# Designing a minibinder against the histone chaperone Asf1

A tyrosine stood out on the binding face of the target, the histone chaperone Asf1, offering both an aromatic ring and hydrogen-bonding groups on a β sheet rich in valines.

Target sequence: MSHIRLTQVLIHNNPSSFNSPFIFDISFECVSPIKEDLEWKVIYVGSADNEKNDQVLDSILLGPVAVGQNQFVFEVDPPDANKIPKDDLLGVTVVFLICAYKGEDFIRVGYYVNNDYFEQELKDNPPETPDLSKIQRNVMDDKPVVTGFPIQWN

Starting minibinder, 65 residues: NIAPDPREFLKESVRFMFAGDVSEEAVLRVIKYQLRPSGSKLSDEEERAFLERVAEELKEEVKAE

Co-folded model of the target and the binder:
Amino acid sequence: MSHIRLTQVLIHNNPSSFNSPFIFDISFECVSPIKEDLEWKVIYVGSADNEKNDQVLDSILLGPVAVGQNQFVFEVDPPDANKIPKDDLLGVTVVFLICAYKGEDFIRVGYYVNNDYFEQELKDNPPETPDLSKIQRNVMDDKPVVTGFPIQWN
Amino acid sequence: NIAPDPREFLKESVRFMFAGDVSEEAVLRVIKYQLRPSGSKLSDEEERAFLERVAEELKEEVKAE
């Protein structure tokens, strides 16, 4: 049984522009004491066809972790659009919120993300140089999926 | 608001693929991130075969709906 149970993830300021931060409001329960910090990280899939374009947007250590209910806000910078192939910038991709303990992931939360221009004319005729301020990023936060992995907590 | 069913998340990736919104390579990437623990010991060829097998099962499940 996991010592940590994710109870809620809210995403604030969503939808937003592509170049806005992601703001995760994370609630979890620590059901048994842990001696080390939790690592929280966010991975944006920049190109589905090439793992080299994945971006770790942020990684933080959270601790000490109290037994009982815990809550924190994890604000991360948006992905670097210059590291995303132009053909992959728009459309549906995925962002992962991941928690690890002693280097082992035990929770992965996946969200689909749709990036598209707000305006229909730009959807139909996208500019050669993308205008990030006119791209809406919509995290489909009504359908989060949590995958748990058994790890050693000792 | 947490939905702890990774199979349904993976099926949604297949639905996006059938709609033409994402490639099969994208589906394989989502399967990898949802099903494979850190530090897998499979070769690249073995991992690819595993991911393709899971994707075929998901496609059949989505078609049966």
């Amino acid at each position: 049984m996991s010592h940590i149970r994710l109870t809620q993830v809210l995403i604030h300021n969503n939808p937003s522009s592509f170049n806005s931060p992601f703001i995760f409001d994370i609630s979890f329960e620590c059901v048994s004491p842990i001696k080390e910090d939790l690592e929280w990280k966010v991975i944006y899939v920049g190109s589905a066809d090439n793992e080299k374009n994945d971006q770790v947007l942020d990684s933080i250590l959270l601790g000490p972790v109290a037994v009982g209910q815990n809550q924190f806000v994890f604000e991360v910078d948006p992905p670097d659009a210059n590291k995303i192939p132009k053909d992959d910038l728009l459309g549906v991709t995925v962002v992962f919120l991941i928690c690890a303990y002693k280097g082992e992931d035990f929770i992965r939360v996946g969200y689909y993300v749709n990036n598209d221009y707000f305006e229909q004319e730009l959807k139909d005729n996208p500019p050669e140089t993308p205008d990030l301020s006119k791209i809406q990023r919509n995290v489909m936060d009504d359908k989060p999926v949590v995958t748990g992995f058994p790890i050693q907590w000792n | 608001n947490i939905a702890p069913d990774p199979r349904e998340f993976l099926k949604e990736s297949v639905r996006f693929m059938f709609a033409g919104d994402v490639s099969e390579e994208a589906v394989l990437r989502v399967i990898k991130y949802q099903l494979r623990p850190s530090g897998s010991k499979l070769s690249d060829e073995e991992e690819r075969a595993f991911l393709e097998r899971v994707a075929e099962e998901l496609k059949e499940e989505v078609k049966a709906e």

This tyrosine, Tyr112, met the binder's first helix, while the second helix reached the target's Phe96 and acidic Glu51 and Asp54. All structures and outcomes here came from computational prediction, not from measurement. Each trial made one binder substitution in the parent sequence, the best design up to that point.

## The patch beside target Tyr112

The first trial, A26F, replaced a second-helix alanine that touched only target Ala48. The result was a large predicted gain. Phenylalanine kept that contact and reached the target's Thr93, Val94 and Tyr112, probably covering nonpolar surface that a methyl group could not. A26F entered the parent sequence.

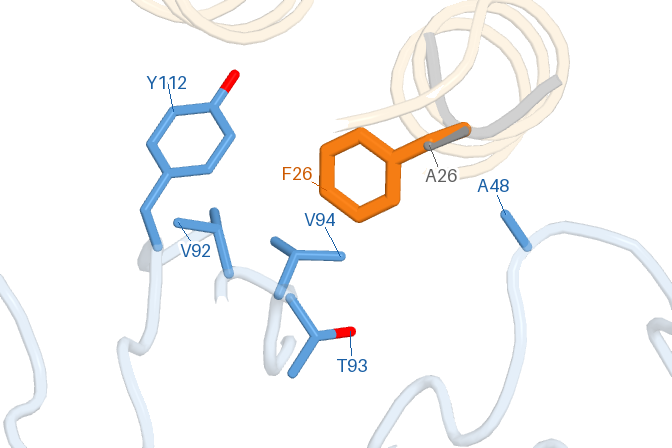
A26F, with the old side chain gray, the new one orange, and target Ala48, Val92, Thr93, Val94 and Tyr112 blue. These views use one predicted model apiece and draw its polar contacts as dashes; the text goes by what most predictions agree on, which may be fewer bonds.

## Around target Arg108

Y33D replaced a second-helix tyrosine that lay against target Ile43, Val45 and Phe96 and hydrogen-bonded to Asp54. It underperformed in silico. The aspartate formed a salt bridge with target Arg108, but lost Ile43, Val45 and Asp54 and sat near the like-charged Glu51. The ion pair apparently could not repay the lost packing and added repulsion.

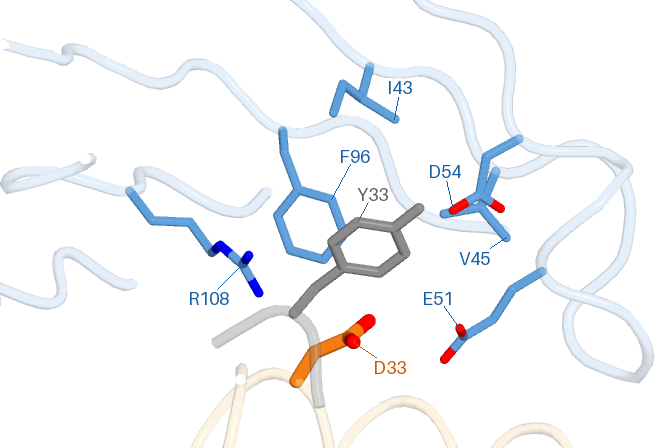
Y33D among target Ile43, Val45, Glu51, Asp54, Phe96 and Arg108.

In the binder's following loop, S38D changed a serine that touched target Glu104 and hydrogen-bonded to the Asp105 backbone. It was predicted to weaken binding. This aspartate also paired with target Arg108, but gave up the hydrogen bond and brought negative charge near Asp105, which may have cost more.

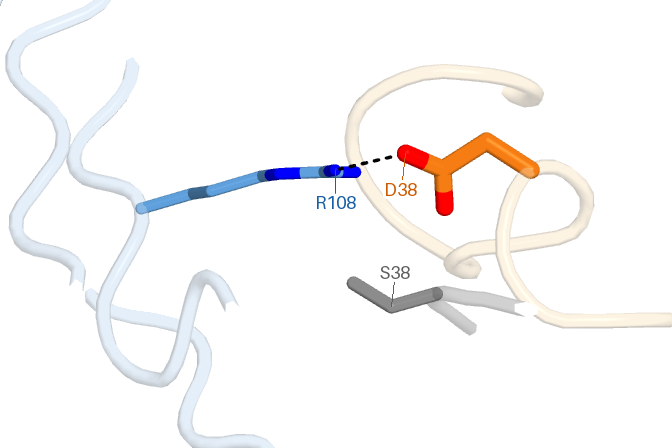
S38D beside target Arg108, with the old binder laid onto the new pose.

S38N put a neutral amide in place of the same serine, beside target Glu104 and Asp105. A predicted loss followed. Asparagine kept the hydrogen bond and rested against both residues, so the contacts did not explain the result. Charge alone could not account for this position's preference.

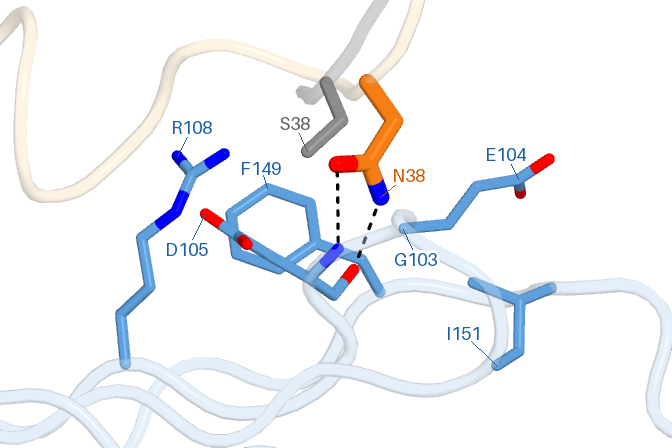
S38N with target Gly103, Glu104, Asp105, Arg108, Phe149 and Ile151.

P37V replaced the neighbouring loop proline, which rested on target Phe149. The predicted loss was large. Valine found no stable contact, and binder Arg36 shifted onto Phe149 while losing its backbone hydrogen bond to target Arg108. Proline's ring probably both shaped the loop and fitted against the aromatic side chain.

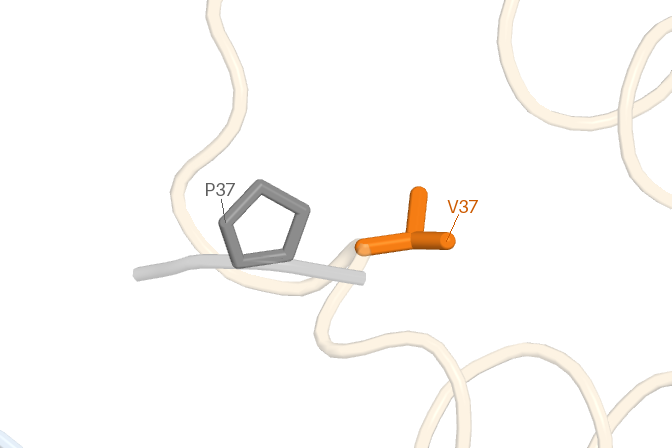
P37V, with the old binder superimposed on the new pose.

## Around target Phe96

Q34L changed a second-helix glutamine that touched and hydrogen-bonded to target Thr147. It was predicted to strengthen binding. Leucine contacted the target's Phe96, Val145 and Thr147, bonding to the last through its backbone. This largely nonpolar patch may have been a poor place to bury an amide. Q34L was carried forward with A26F.

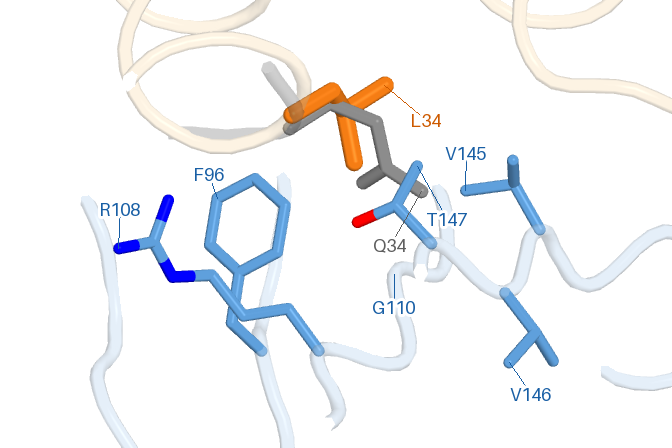
Q34L with target Phe96, Arg108, Gly110, Val145, Val146 and Thr147.

Y33F removed the hydroxyl from the binder tyrosine that contacted target Ile43, Asp54 and Phe96. This variant underperformed the parent sequence in silico. The ring still met Ile43 and Phe96, and the backbone still bonded to target Arg108, but the hydrogen bond to Asp54 was gone. That suggested a contribution from the hydroxyl itself.

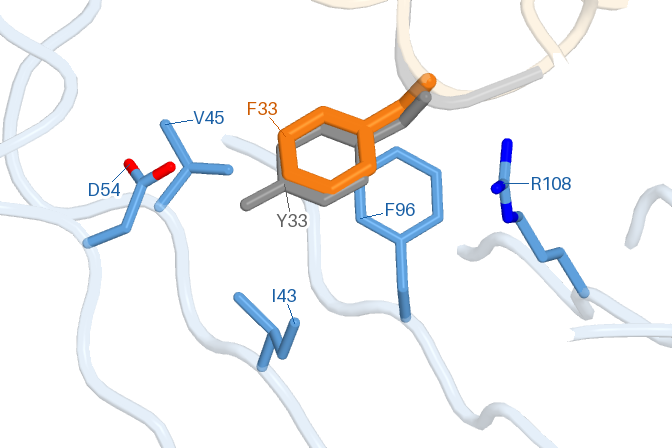
Y33F among target Ile43, Val45, Asp54, Phe96 and Arg108.

L34G stripped away the leucine side chain lying against target Phe96, Val145 and Thr147. Predicted binding was about unchanged, and leucine stayed. Glycine only grazed the target's Thr147 and Phe149, so the earlier gain may have owed more to removing glutamine than to leucine's packing.

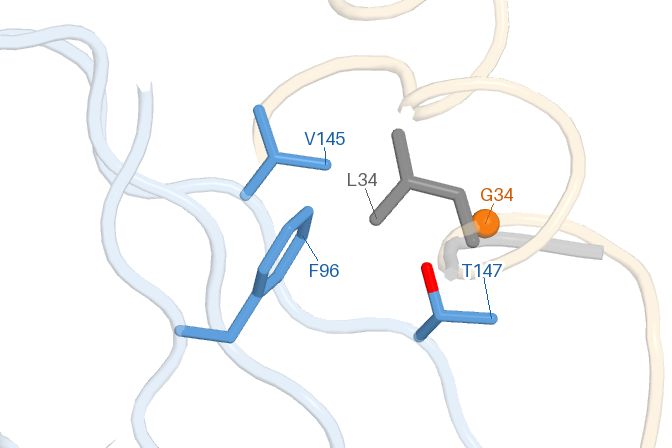
L34G beside target Phe96, Val145 and Thr147.

## The edges of the site

S38Y placed a bulky ring where the loop serine hydrogen-bonded to the backbone of target Asp105. The outcome was a predicted loss. Tyrosine lacked that bond and merely brushed the target's Asp105 and Arg108. Taken with aspartate and asparagine, it suggested that the position suited a very small hydrogen-bond donor.

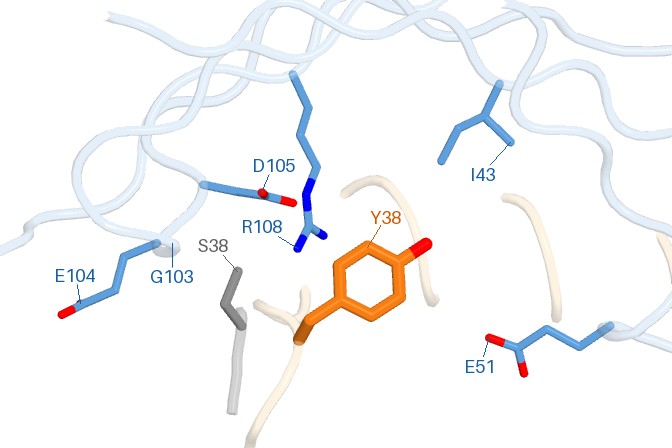
S38Y with target Ile43, Glu51, Gly103, Glu104, Asp105 and Arg108.

D5V replaced a first-helix aspartate that scarcely reached target Val145. It made little difference in silico and was not kept. Valine's contact was just as marginal, so the added hydrophobic surface probably had little to cover.

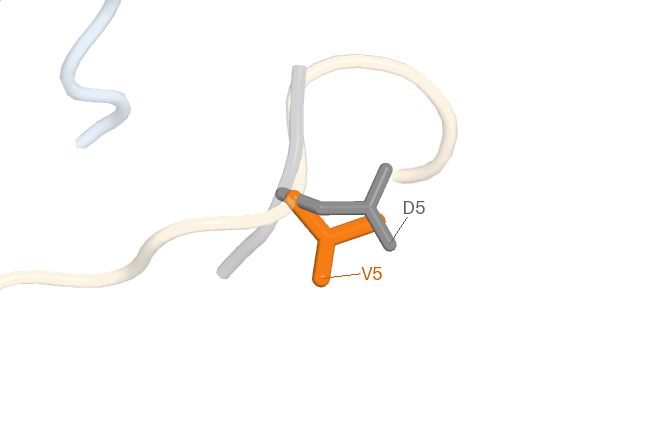
D5V in the binder's first helix.

## The target's aromatic side chains

F26M exchanged the binder ring contacting target Ala48, Thr93, Val94 and Tyr112 for a flexible chain. It was predicted to weaken binding greatly. Methionine touched the target's Val45, Ala48 and Thr93 but, like alanine, missed Val94 and Tyr112. The patch seemed to need a broad, rigid ring as well as hydrophobicity.

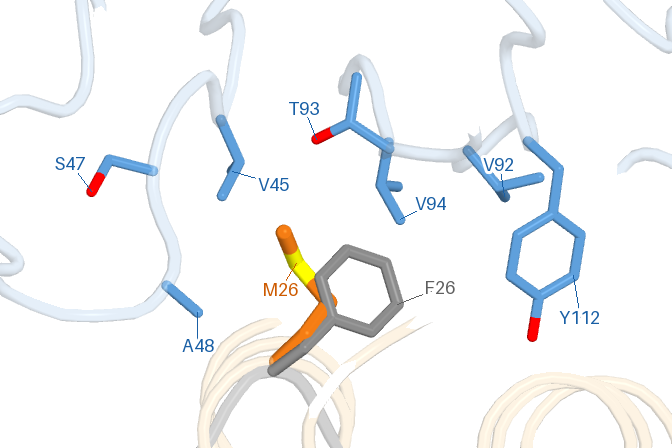
F26M with target Val45, Ala48, Thr93, Val94 and Tyr112 among the residues shown.

P37L put a longer hydrophobic residue in place of the loop proline on target Phe149. It underperformed by a wide margin in silico. Like valine, leucine made no lasting contact, supporting the inference that proline's geometry mattered.

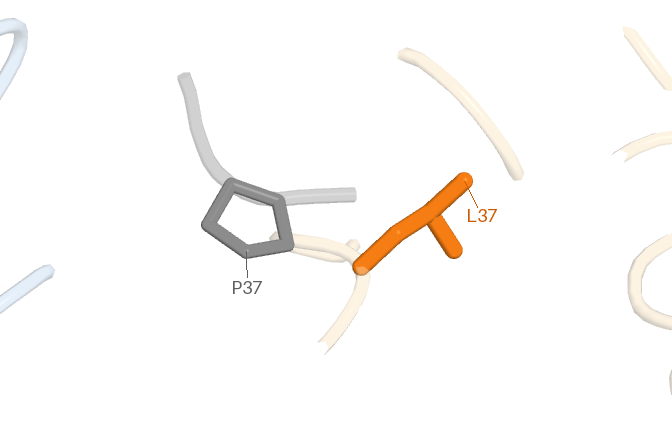
P37L, with the old binder overlaid on the new pose.

In the first helix, F9L replaced a phenylalanine spread across target Gly110, Tyr111, Tyr112 and Val145. A large predicted loss resulted. Leucine lost Tyr111 while keeping the other contacts, including the backbone hydrogen bond to Tyr112, and contacts shifted elsewhere. Glycine leaves a shallow hollow on a sheet, which a flat ring probably filled better.

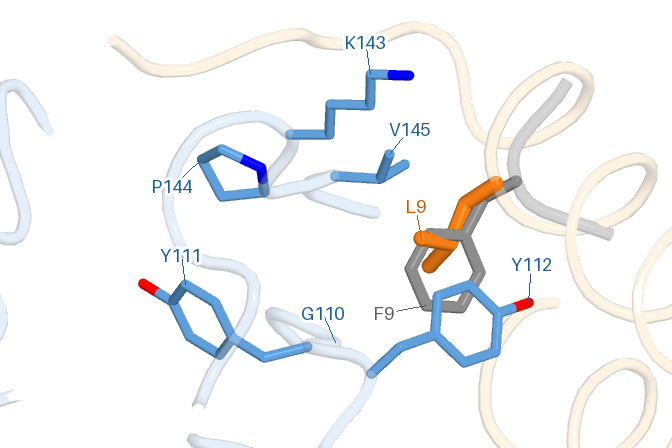
F9L with target Gly110, Tyr111, Tyr112, Lys143, Pro144 and Val145.

## The periphery and the first helix

E52I changed a third-helix glutamate that had no persistent contact with the target. The prediction stayed level, and the parent sequence was retained. Isoleucine made no such contact either, presumably lying too far from the interface to matter.

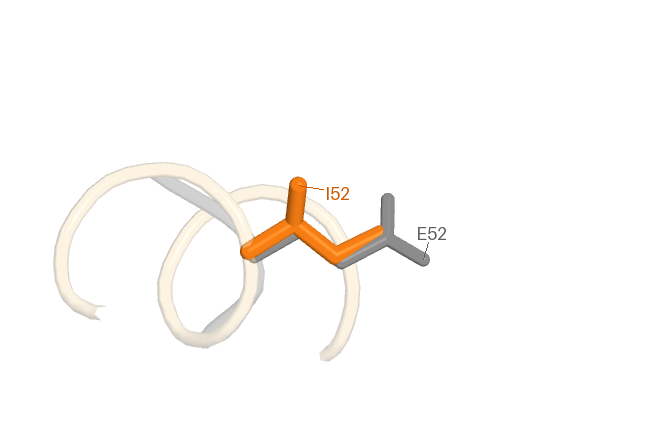
E52I in the binder's third helix.

E12R reversed the charge of a first-helix residue leaning on target Tyr112. It was roughly neutral in silico and was not carried forward. Arginine leaned on the same tyrosine, suggesting that this contact depended little on the sign of the charge.

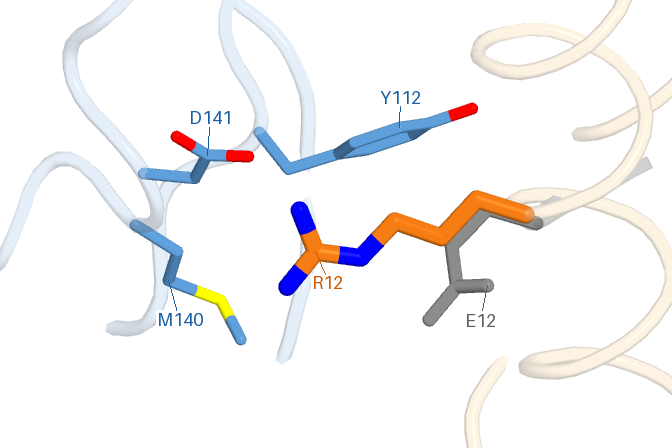
E12R near target Tyr112, Met140 and Asp141.

P6T replaced a first-helix proline that touched target Val145 and Thr147. It outperformed the parent sequence in silico and was kept. Threonine retained only Val145, and the hydrogen bonds from binder Ser13 to target Tyr112 and from binder Leu34 to target Thr147 disappeared, although Ser13 kept its backbone bond. The contacts did not explain the gain.

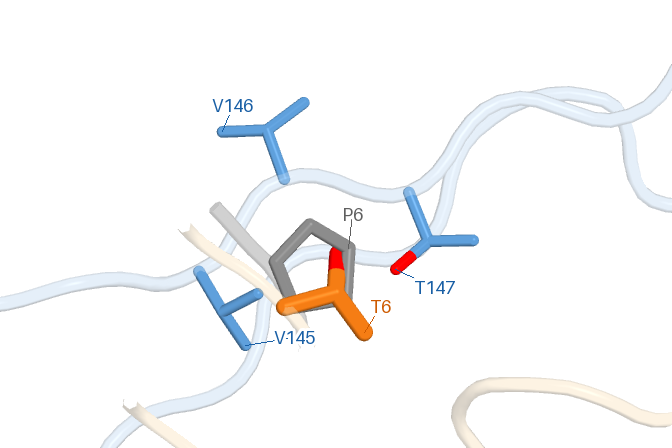
P6T beside target Val145, Val146 and Thr147.

## The whole interface

The best design overall was P6T+A26F+Q34L, a large predicted gain over the start.

Its sequence: NIAPDTREFLKESVRFMFAGDVSEEFVLRVIKYLLRPSGSKLSDEEERAFLERVAEELKEEVKAE

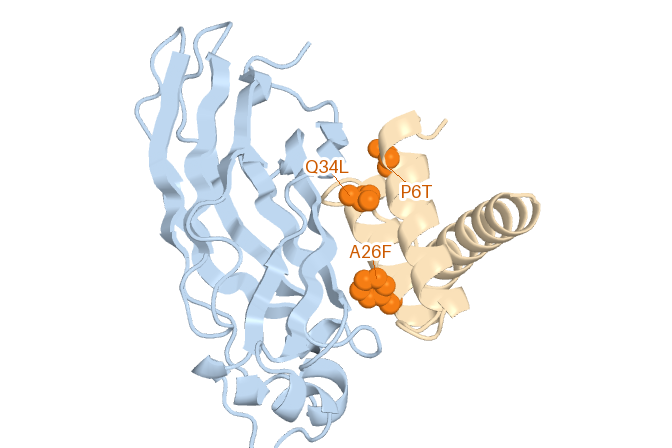
The final complex, with Asf1 pale blue, the binder pale orange and the side chains of P6T+A26F+Q34L as orange spheres.

The predictions favored an interface carried by binder rings: Phe9 over target Gly110 and Tyr111, Phe26 against target Val94 and Tyr112, and Tyr33 on target Ile43 and Phe96 with its hydroxyl bonded to Asp54. In the binder's loop, they favored Pro37 on target Phe149 and the small Ser38 at the backbone of target Asp105. Binder Arg29 and Lys32 formed modelled salt bridges with target Asp54 and Glu51, respectively, though neither was varied.

Elsewhere in the binder, the predictions preferred threonine to proline at position 6 and leucine to glutamine at 34, where glycine served about as well as leucine. They were indifferent to the substitutions tried at 5, 12 and 52. They argued against trading the key rings for open aliphatic chains, enlarging Ser38, or placing aspartate near the target's acidic residues, even when it gained a salt bridge to Arg108.